Engineer: What surface of the target does the binder cover?

Analyst: A mostly helical face of the HMA domain of RAN1, a copper-transporting ATPase from Arabidopsis thaliana. It has a hydrophobic middle, bordered by acidic residues and an arginine.

Engineer: The target sequence is: DKLVLRVDGILNELDAQVLEGILTRLNGVRQFRLDRISGELEVVFDPEVVSSRSLVDGIEEDGFGKF

The starting minibinder, 94 residues long, is: MPLRIPIEELPGGAARLTLRRGDDELAVVYRPSMTDAETDAMIAQVVDQPAMRRGIFAFIRALGRAAAAAGVSEERILEIVRRAYRIYDEARRQ

Predicted starting complex, target first:
Amino acid sequence: DKLVLRVDGILNELDAQVLEGILTRLNGVRQFRLDRISGELEVVFDPEVVSSRSLVDGIEEDGFGKF
Amino acid sequence: MPLRIPIEELPGGAARLTLRRGDDELAVVYRPSMTDAETDAMIAQVVDQPAMRRGIFAFIRALGRAAAAAGVSEERILEIVRRAYRIYDEARRQ
Repeated sequence: DKLVLRVDGILNELDAQVLEGILTRLNGVRQFRLDRISGELEVVFDPEVVSSRSLVDGIEEDGFGKF
Repeated sequence: MPLRIPIEELPGGAARLTLRRGDDELAVVYRPSMTDAETDAMIAQVVDQPAMRRGIFAFIRALGRAAAAAGVSEERILEIVRRAYRIYDEARRQ
């Protein structure tokens, strides 16, 4: 399944690297693409492992704001 | 519940980061003069708190921003981030 989000708060390389570190460490995430200019984040995930709501909740827990 | 991390600027480029989630609270102080060992110990202190571990990436981000505000180079900040991720990864393998 695919989730497409607008991520607020990507201001620099630090923000991008932290977000990418989160995504590589979440169970069920197969791949992702972050466009740092637009803030668009695409996440491809296994719905048998993780739900889109759980992914969004996890990202918000780490301070990247609501989508 | 989101982890909230107010940052208080202190003299000498230092910053107090107060991690709050519900009734749980942990405060740490970052100083730009800290050694790698001191920085790692501070990160480990946060990682060791179960209430804070789920939001560890928000802490890593806040720490990097505090370092940037203190004038620490981007190269050094990204190294701190990589060390923080390594500490977190090792802790969760336990």

How do they meet?

Analyst: All structures and outcomes here are computed predictions, unconfirmed by experiment. On the binder's second helix, Phe57 rests against target Ile22 and Asp62, while Arg61 and Arg65 form salt bridges with target Asp15. On its third helix, Leu78 meets target Glu13 and Gln17, while Tyr85, Tyr88, Asp89 and Arg92 gather around target Arg25. Binder Arg21 pairs with target Glu61.

Engineer: What does Y85L+R92E do on the third helix?

Analyst: It comes out slightly ahead in the prediction and becomes the parent sequence, the base for further swaps. Leu85 keeps the tyrosine's contact with target Arg25 but gives up Val18 and Gly21. Arg92 hydrogen-bonded to the backbone of Arg25, whereas Glu92 has no stable partner. Relieving repulsion between the two arginines may help, though neither swap is tested alone.

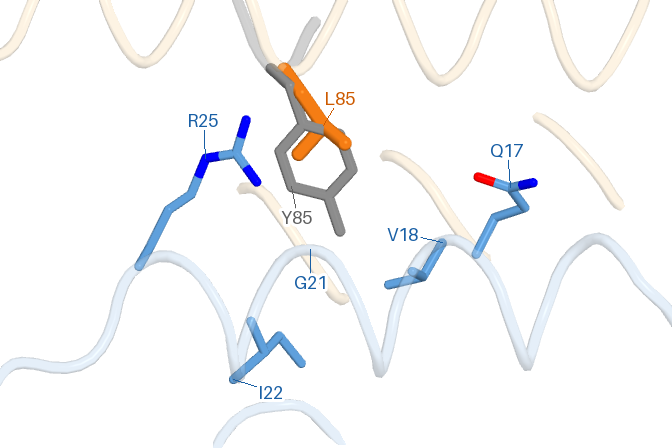
Y85L, with the old side chain gray, the new one orange, and target Val18, Gly21, Ile22 and Arg25 blue. Each close-up shows one of several predicted models, with close polar atoms joined by dashes; a bond that most other predictions lack is treated as absent in the text.

Engineer: And R54M, on the second helix?

Analyst: The prediction is level, so the parent sequence stays. Arg54 only grazes target Asp62, and methionine only grazes Glu61 and Asp62, so little seems at stake.

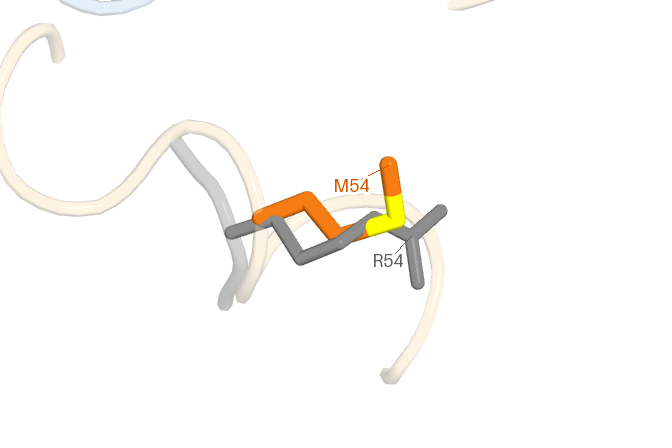
R54M, with no target residue near enough to draw.

Engineer: What about E74R+I77F, on the third helix?

Analyst: It falls far behind in the prediction. Binder Glu74 and Ile77 lightly touched target Glu13 and Leu14, respectively, and the variant has no reliable placement. Arginine near an acid and phenylalanine near a leucine sound compatible, so these contacts leave the loss unexplained.

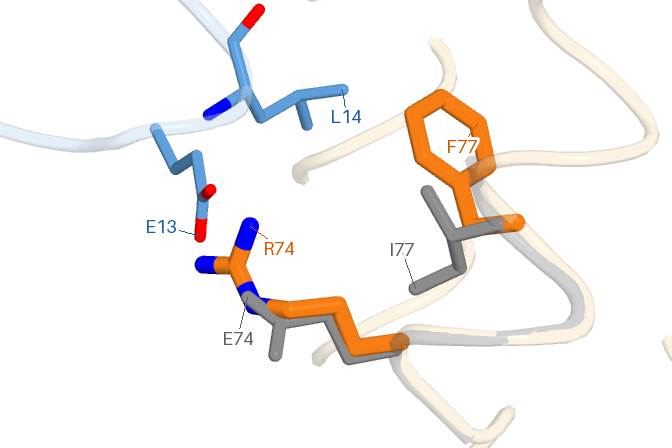
E74R+I77F near target Glu13 and Leu14, with the old binder laid onto the new pose.

Engineer: How does E9I fare, on the first strand?

Analyst: Predicted binding is essentially unchanged, and the swap is dropped. Neither side chain holds a contact with the target, although binder Ala58 and Arg65 pick up contacts elsewhere.

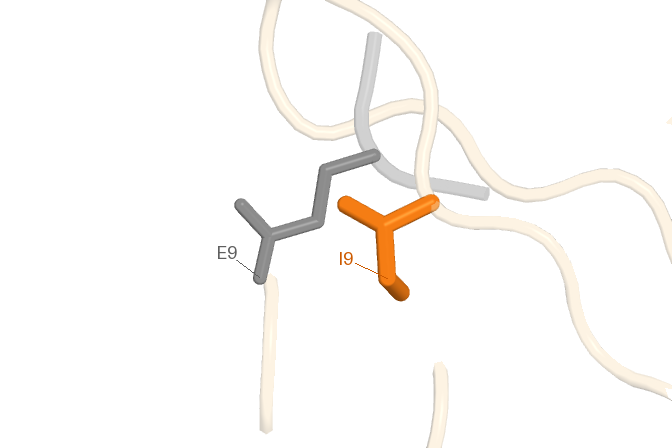
E9I, with no target residue within drawing range.

Engineer: And A58Y+R61L, on the second helix?

Analyst: The pair is predicted to impair binding severely. Ala58 merely brushed target Asp62, but Arg61 paired with target Asp15, hydrogen-bonded to the backbones of Gly9 and Gly63, and lay against Phe64. Leucine cannot supply those polar bonds, and tyrosine might crowd the site. The new pose is too uncertain to tell which matters.

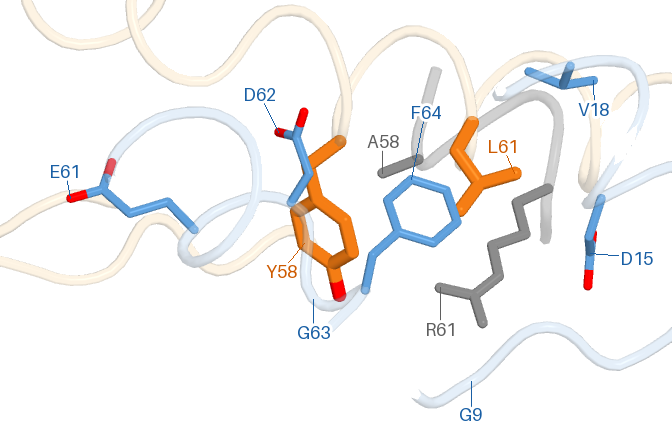
A58Y+R61L beside target Gly9, Asp15, Asp62, Gly63 and Phe64.

Engineer: What happens with F57D+L85F, one swap on each of those helices?

Analyst: It ties in the prediction and is not kept. Asp57 retains the phenylalanine's contacts with target Ile22 and Asp62, but loses Arg25 and puts like charges together. Phe85 extends from target Arg25 across Val18, Gly21 and Ile22. That wider hydrophobic cover may offset the repulsion and the polar bonds lost by binder Arg61 and Arg65.

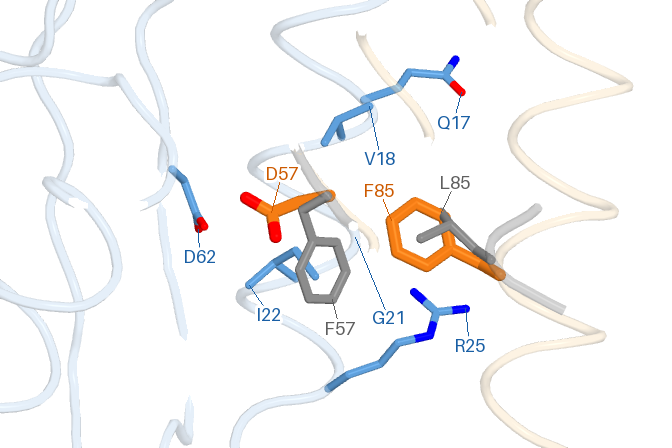
F57D+L85F with target Val18, Gly21, Ile22, Arg25 and Asp62.

Engineer: And R21N+F57Y, on the second strand and second helix?

Analyst: That comes out behind in the prediction, with no dependable pose. Asparagine cannot reproduce Arg21's salt bridge to target Glu61, and tyrosine adds a hydroxyl to a ring that sat against hydrophobic target Ile22. Either could be responsible.

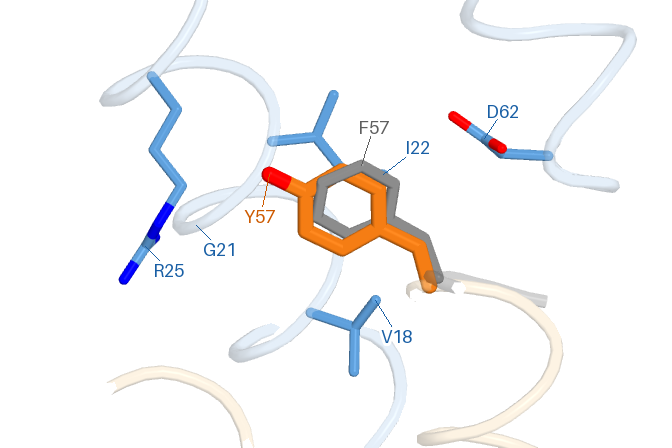
F57Y among target Val18, Ile22, Arg25 and Asp62.

Engineer: What does R61K do alone?

Analyst: Predicted binding holds steady, and the parent sequence keeps arginine. Lysine still reaches target Gly63 and Phe64 but loses the bonds to Gly9 and Asp15, suggesting those are dispensable when a long, positive side chain remains.

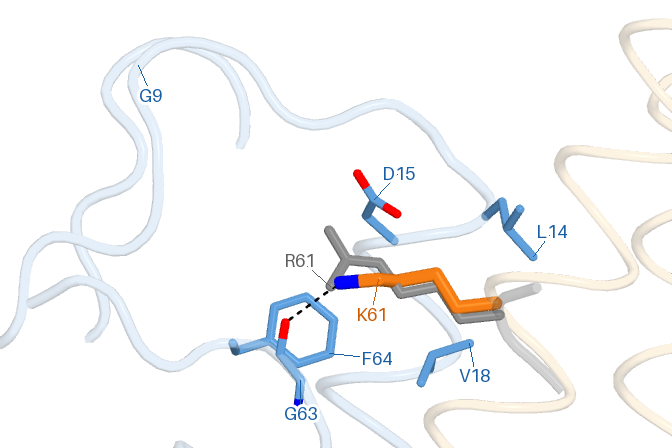
R61K near target Gly9, Asp15, Gly63 and Phe64.

Engineer: How about G64W, further along the second helix?

Analyst: It lands far behind in the prediction, and the binder cannot be placed with confidence. Gly64 sat just within reach of target Leu14, probably leaving no room for a bulky indole ring.

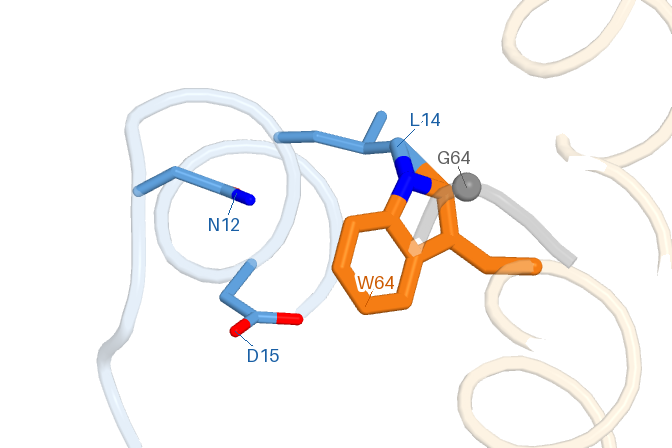
G64W beside target Asn12, Leu14 and Asp15.

Engineer: And the round with R65K+L78Y?

Analyst: It is predicted to impair binding. Arg65's salt bridge to target Asp15 dwindles to a glancing contact with lysine. Tyr78 keeps the leucine's contact with target Gln17 and hydrogen-bonds to Glu13, but binder Glu74 now lies near that same acid. The less favorable charge pairing may outweigh the new bond.

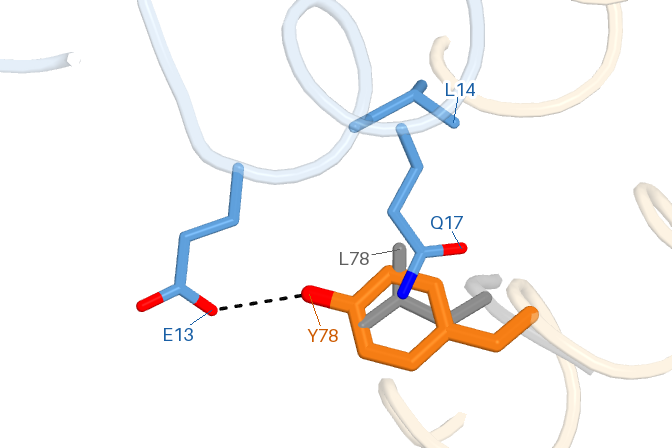
L78Y with target Glu13, Leu14 and Gln17.

Engineer: What comes of V81I+L85D, on the third helix?

Analyst: The prediction puts it far behind, without a trustworthy pose. Val81 skimmed target Leu14 and Val18, and Leu85 leaned on Arg25. Aspartate might seem to suit that arginine, but burying a charge near the hydrophobic patch could be costly. The isoleucine's share is unknown.

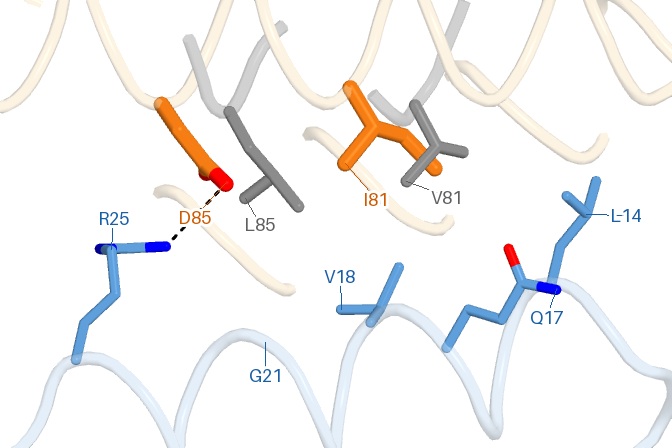
V81I+L85D near target Leu14, Val18, Gly21 and Arg25.

Engineer: And R61V?

Analyst: Valine is predicted to impair binding, and its placement is uncertain. It cannot make arginine's polar bonds to target Gly9, Asp15 and Gly63. Taken with the lysine and leucine rounds, this suggests the position needs length and positive charge.

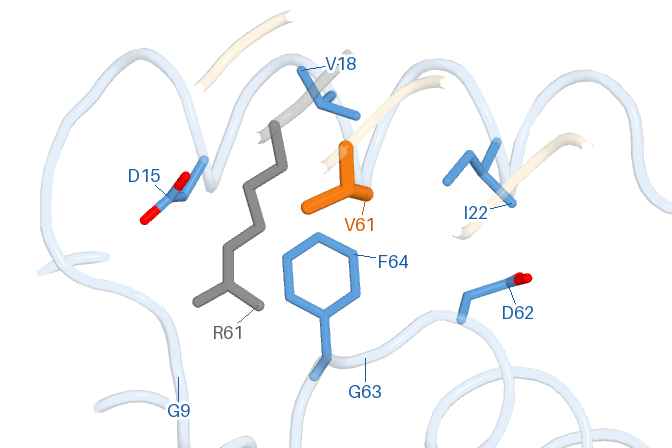
R61V among target Gly9, Asp15, Val18, Gly63 and Phe64.

Engineer: How does L85W compare?

Analyst: It comes out behind in the prediction. Tryptophan adds target Val18 and Gly21 to the Arg25 contact, but binder Phe57 loses Arg25 and binder Arg61 loses its bond to Gly63. The large ring may nudge the neighboring helix out of position.

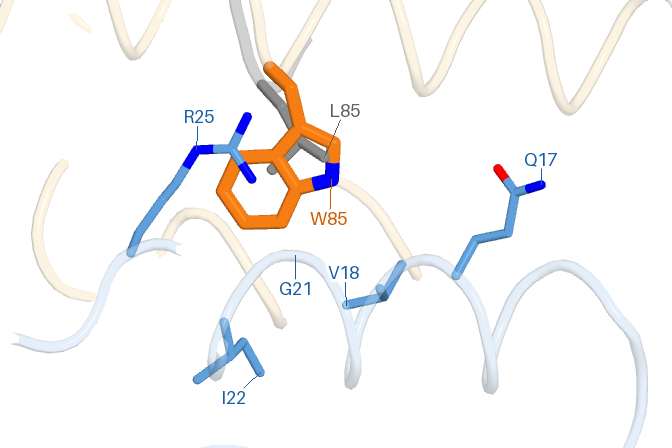
L85W beside target Val18, Gly21, Ile22 and Arg25.

Engineer: What about V81Y?

Analyst: It is predicted to improve binding and joins the parent sequence. Where valine scarcely reached the target, tyrosine lies across Leu14, Gln17 and Val18 and hydrogen-bonds to the Gln17 backbone, apparently filling spare room. Binder Ile77 and Leu78 also settle against Leu14, and binder Arg54 pairs with target Asp62.

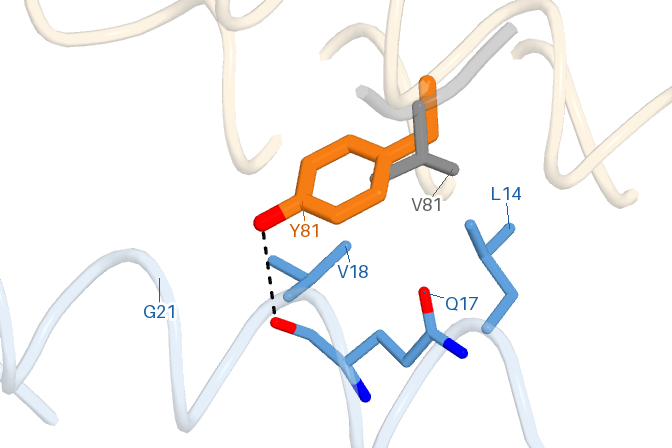
V81Y with target Leu14, Gln17, Val18 and Gly21.

Engineer: And L10R+R76E, on the first strand and third helix?

Analyst: It falls behind the new parent sequence in the prediction. Neither position engages the target steadily before or after, so the contacts offer no explanation.

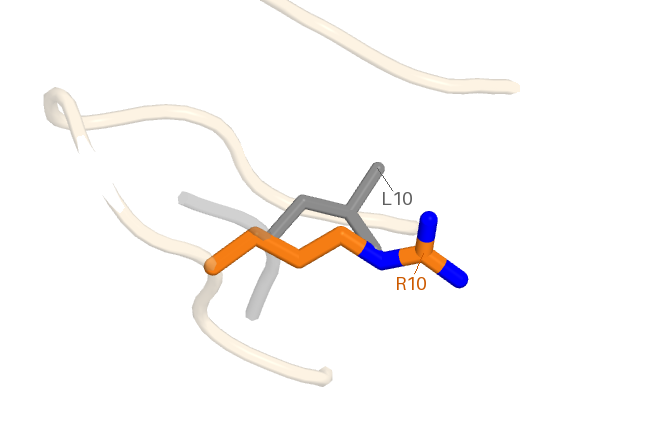
L10R, with no target residue close enough to show.

Engineer: What does A58R+L85M do?

Analyst: It comes out far ahead in the prediction, and both swaps are carried forward. Ala58 hardly reached target Asp62, whereas arginine presses against it and hydrogen-bonds to the Glu61 backbone, while binder Arg54 loses its salt bridge. Met85, like leucine, rests on target Arg25. A long, positive side chain plausibly suits the acidic edge, but the two swaps' effects cannot be separated.

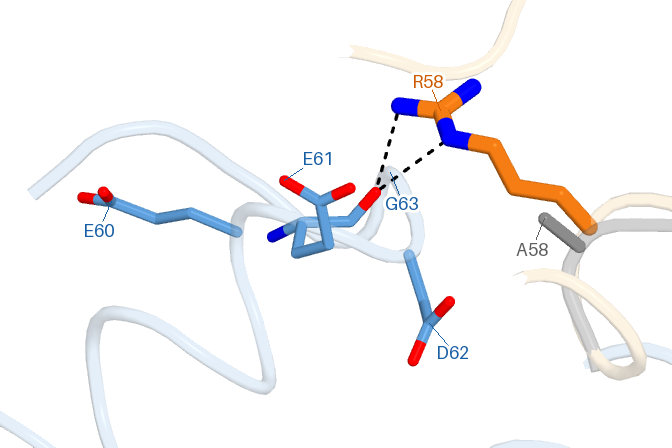
A58R beside target Glu60, Glu61, Asp62 and Gly63.

Engineer: And R58A+Y81T?

Analyst: It is predicted to impair binding sharply. Ala58 makes a backbone hydrogen bond to target Asp62 but lacks arginine's packing there and its bond to Glu61. Thr81 still touches target Leu14 and Gln17, but loses Val18 and the backbone bond. Both shortened side chains may contribute.

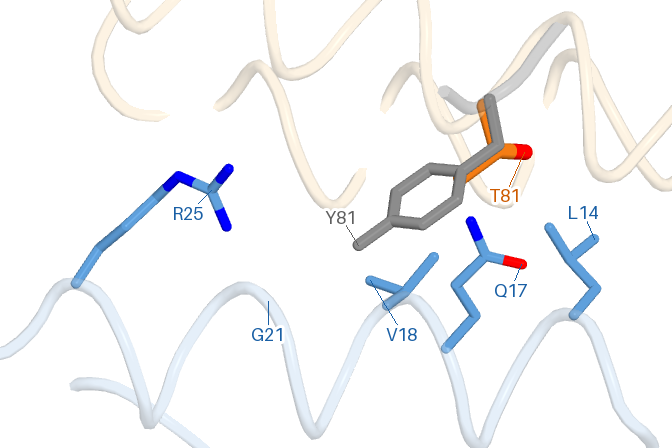
Y81T near target Leu14, Gln17, Val18, Gly21 and Arg25.

Engineer: Which design is best overall?

Analyst: The one carrying A58R+V81Y+Y85M+R92E, which is far ahead of the start in the prediction and has a confidently modelled interface.

Its sequence is: MPLRIPIEELPGGAARLTLRRGDDELAVVYRPSMTDAETDAMIAQVVDQPAMRRGIFRFIRALGRAAAAAGVSEERILEIYRRAMRIYDEAERQ

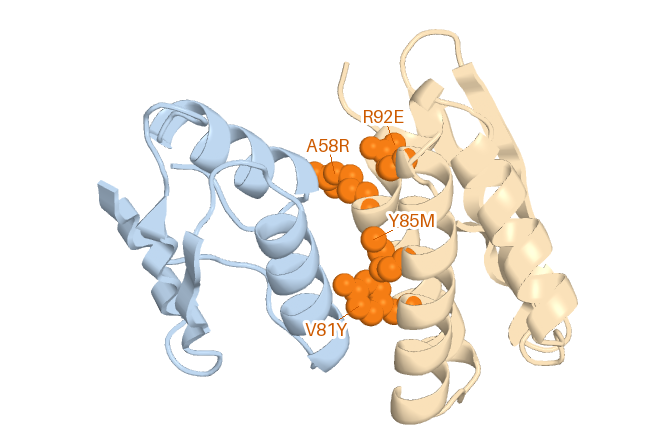
The final complex, with the target pale blue, the binder pale orange, and side chains that differ from the start as orange spheres.

Engineer: So what does this target want from a binder?

Analyst: The predictions favor hydrophobic cover over target Leu14, Val18 and Ile22, supplied by binder Phe57, Ile60, Ile77, Leu78 and Tyr81. That tyrosine, which also bonds to the target backbone, is the only gain traced to a single swap. Along the acidic border they favor long, positive side chains: binder Arg21 and Arg58 toward target Glu61 and Asp62, and arginine or lysine at binder position 61. Around target Arg25, the favored arrangement is methionine or leucine at binder position 85, with Tyr88 and Asp89 alongside and perhaps no positive charge at 92.

They disfavor tryptophan at binder positions 64 and 85 and a short hydrophobic residue at 61. Aspartate at 85 and the loss of Arg21 are also suspect, though each appears only alongside another swap.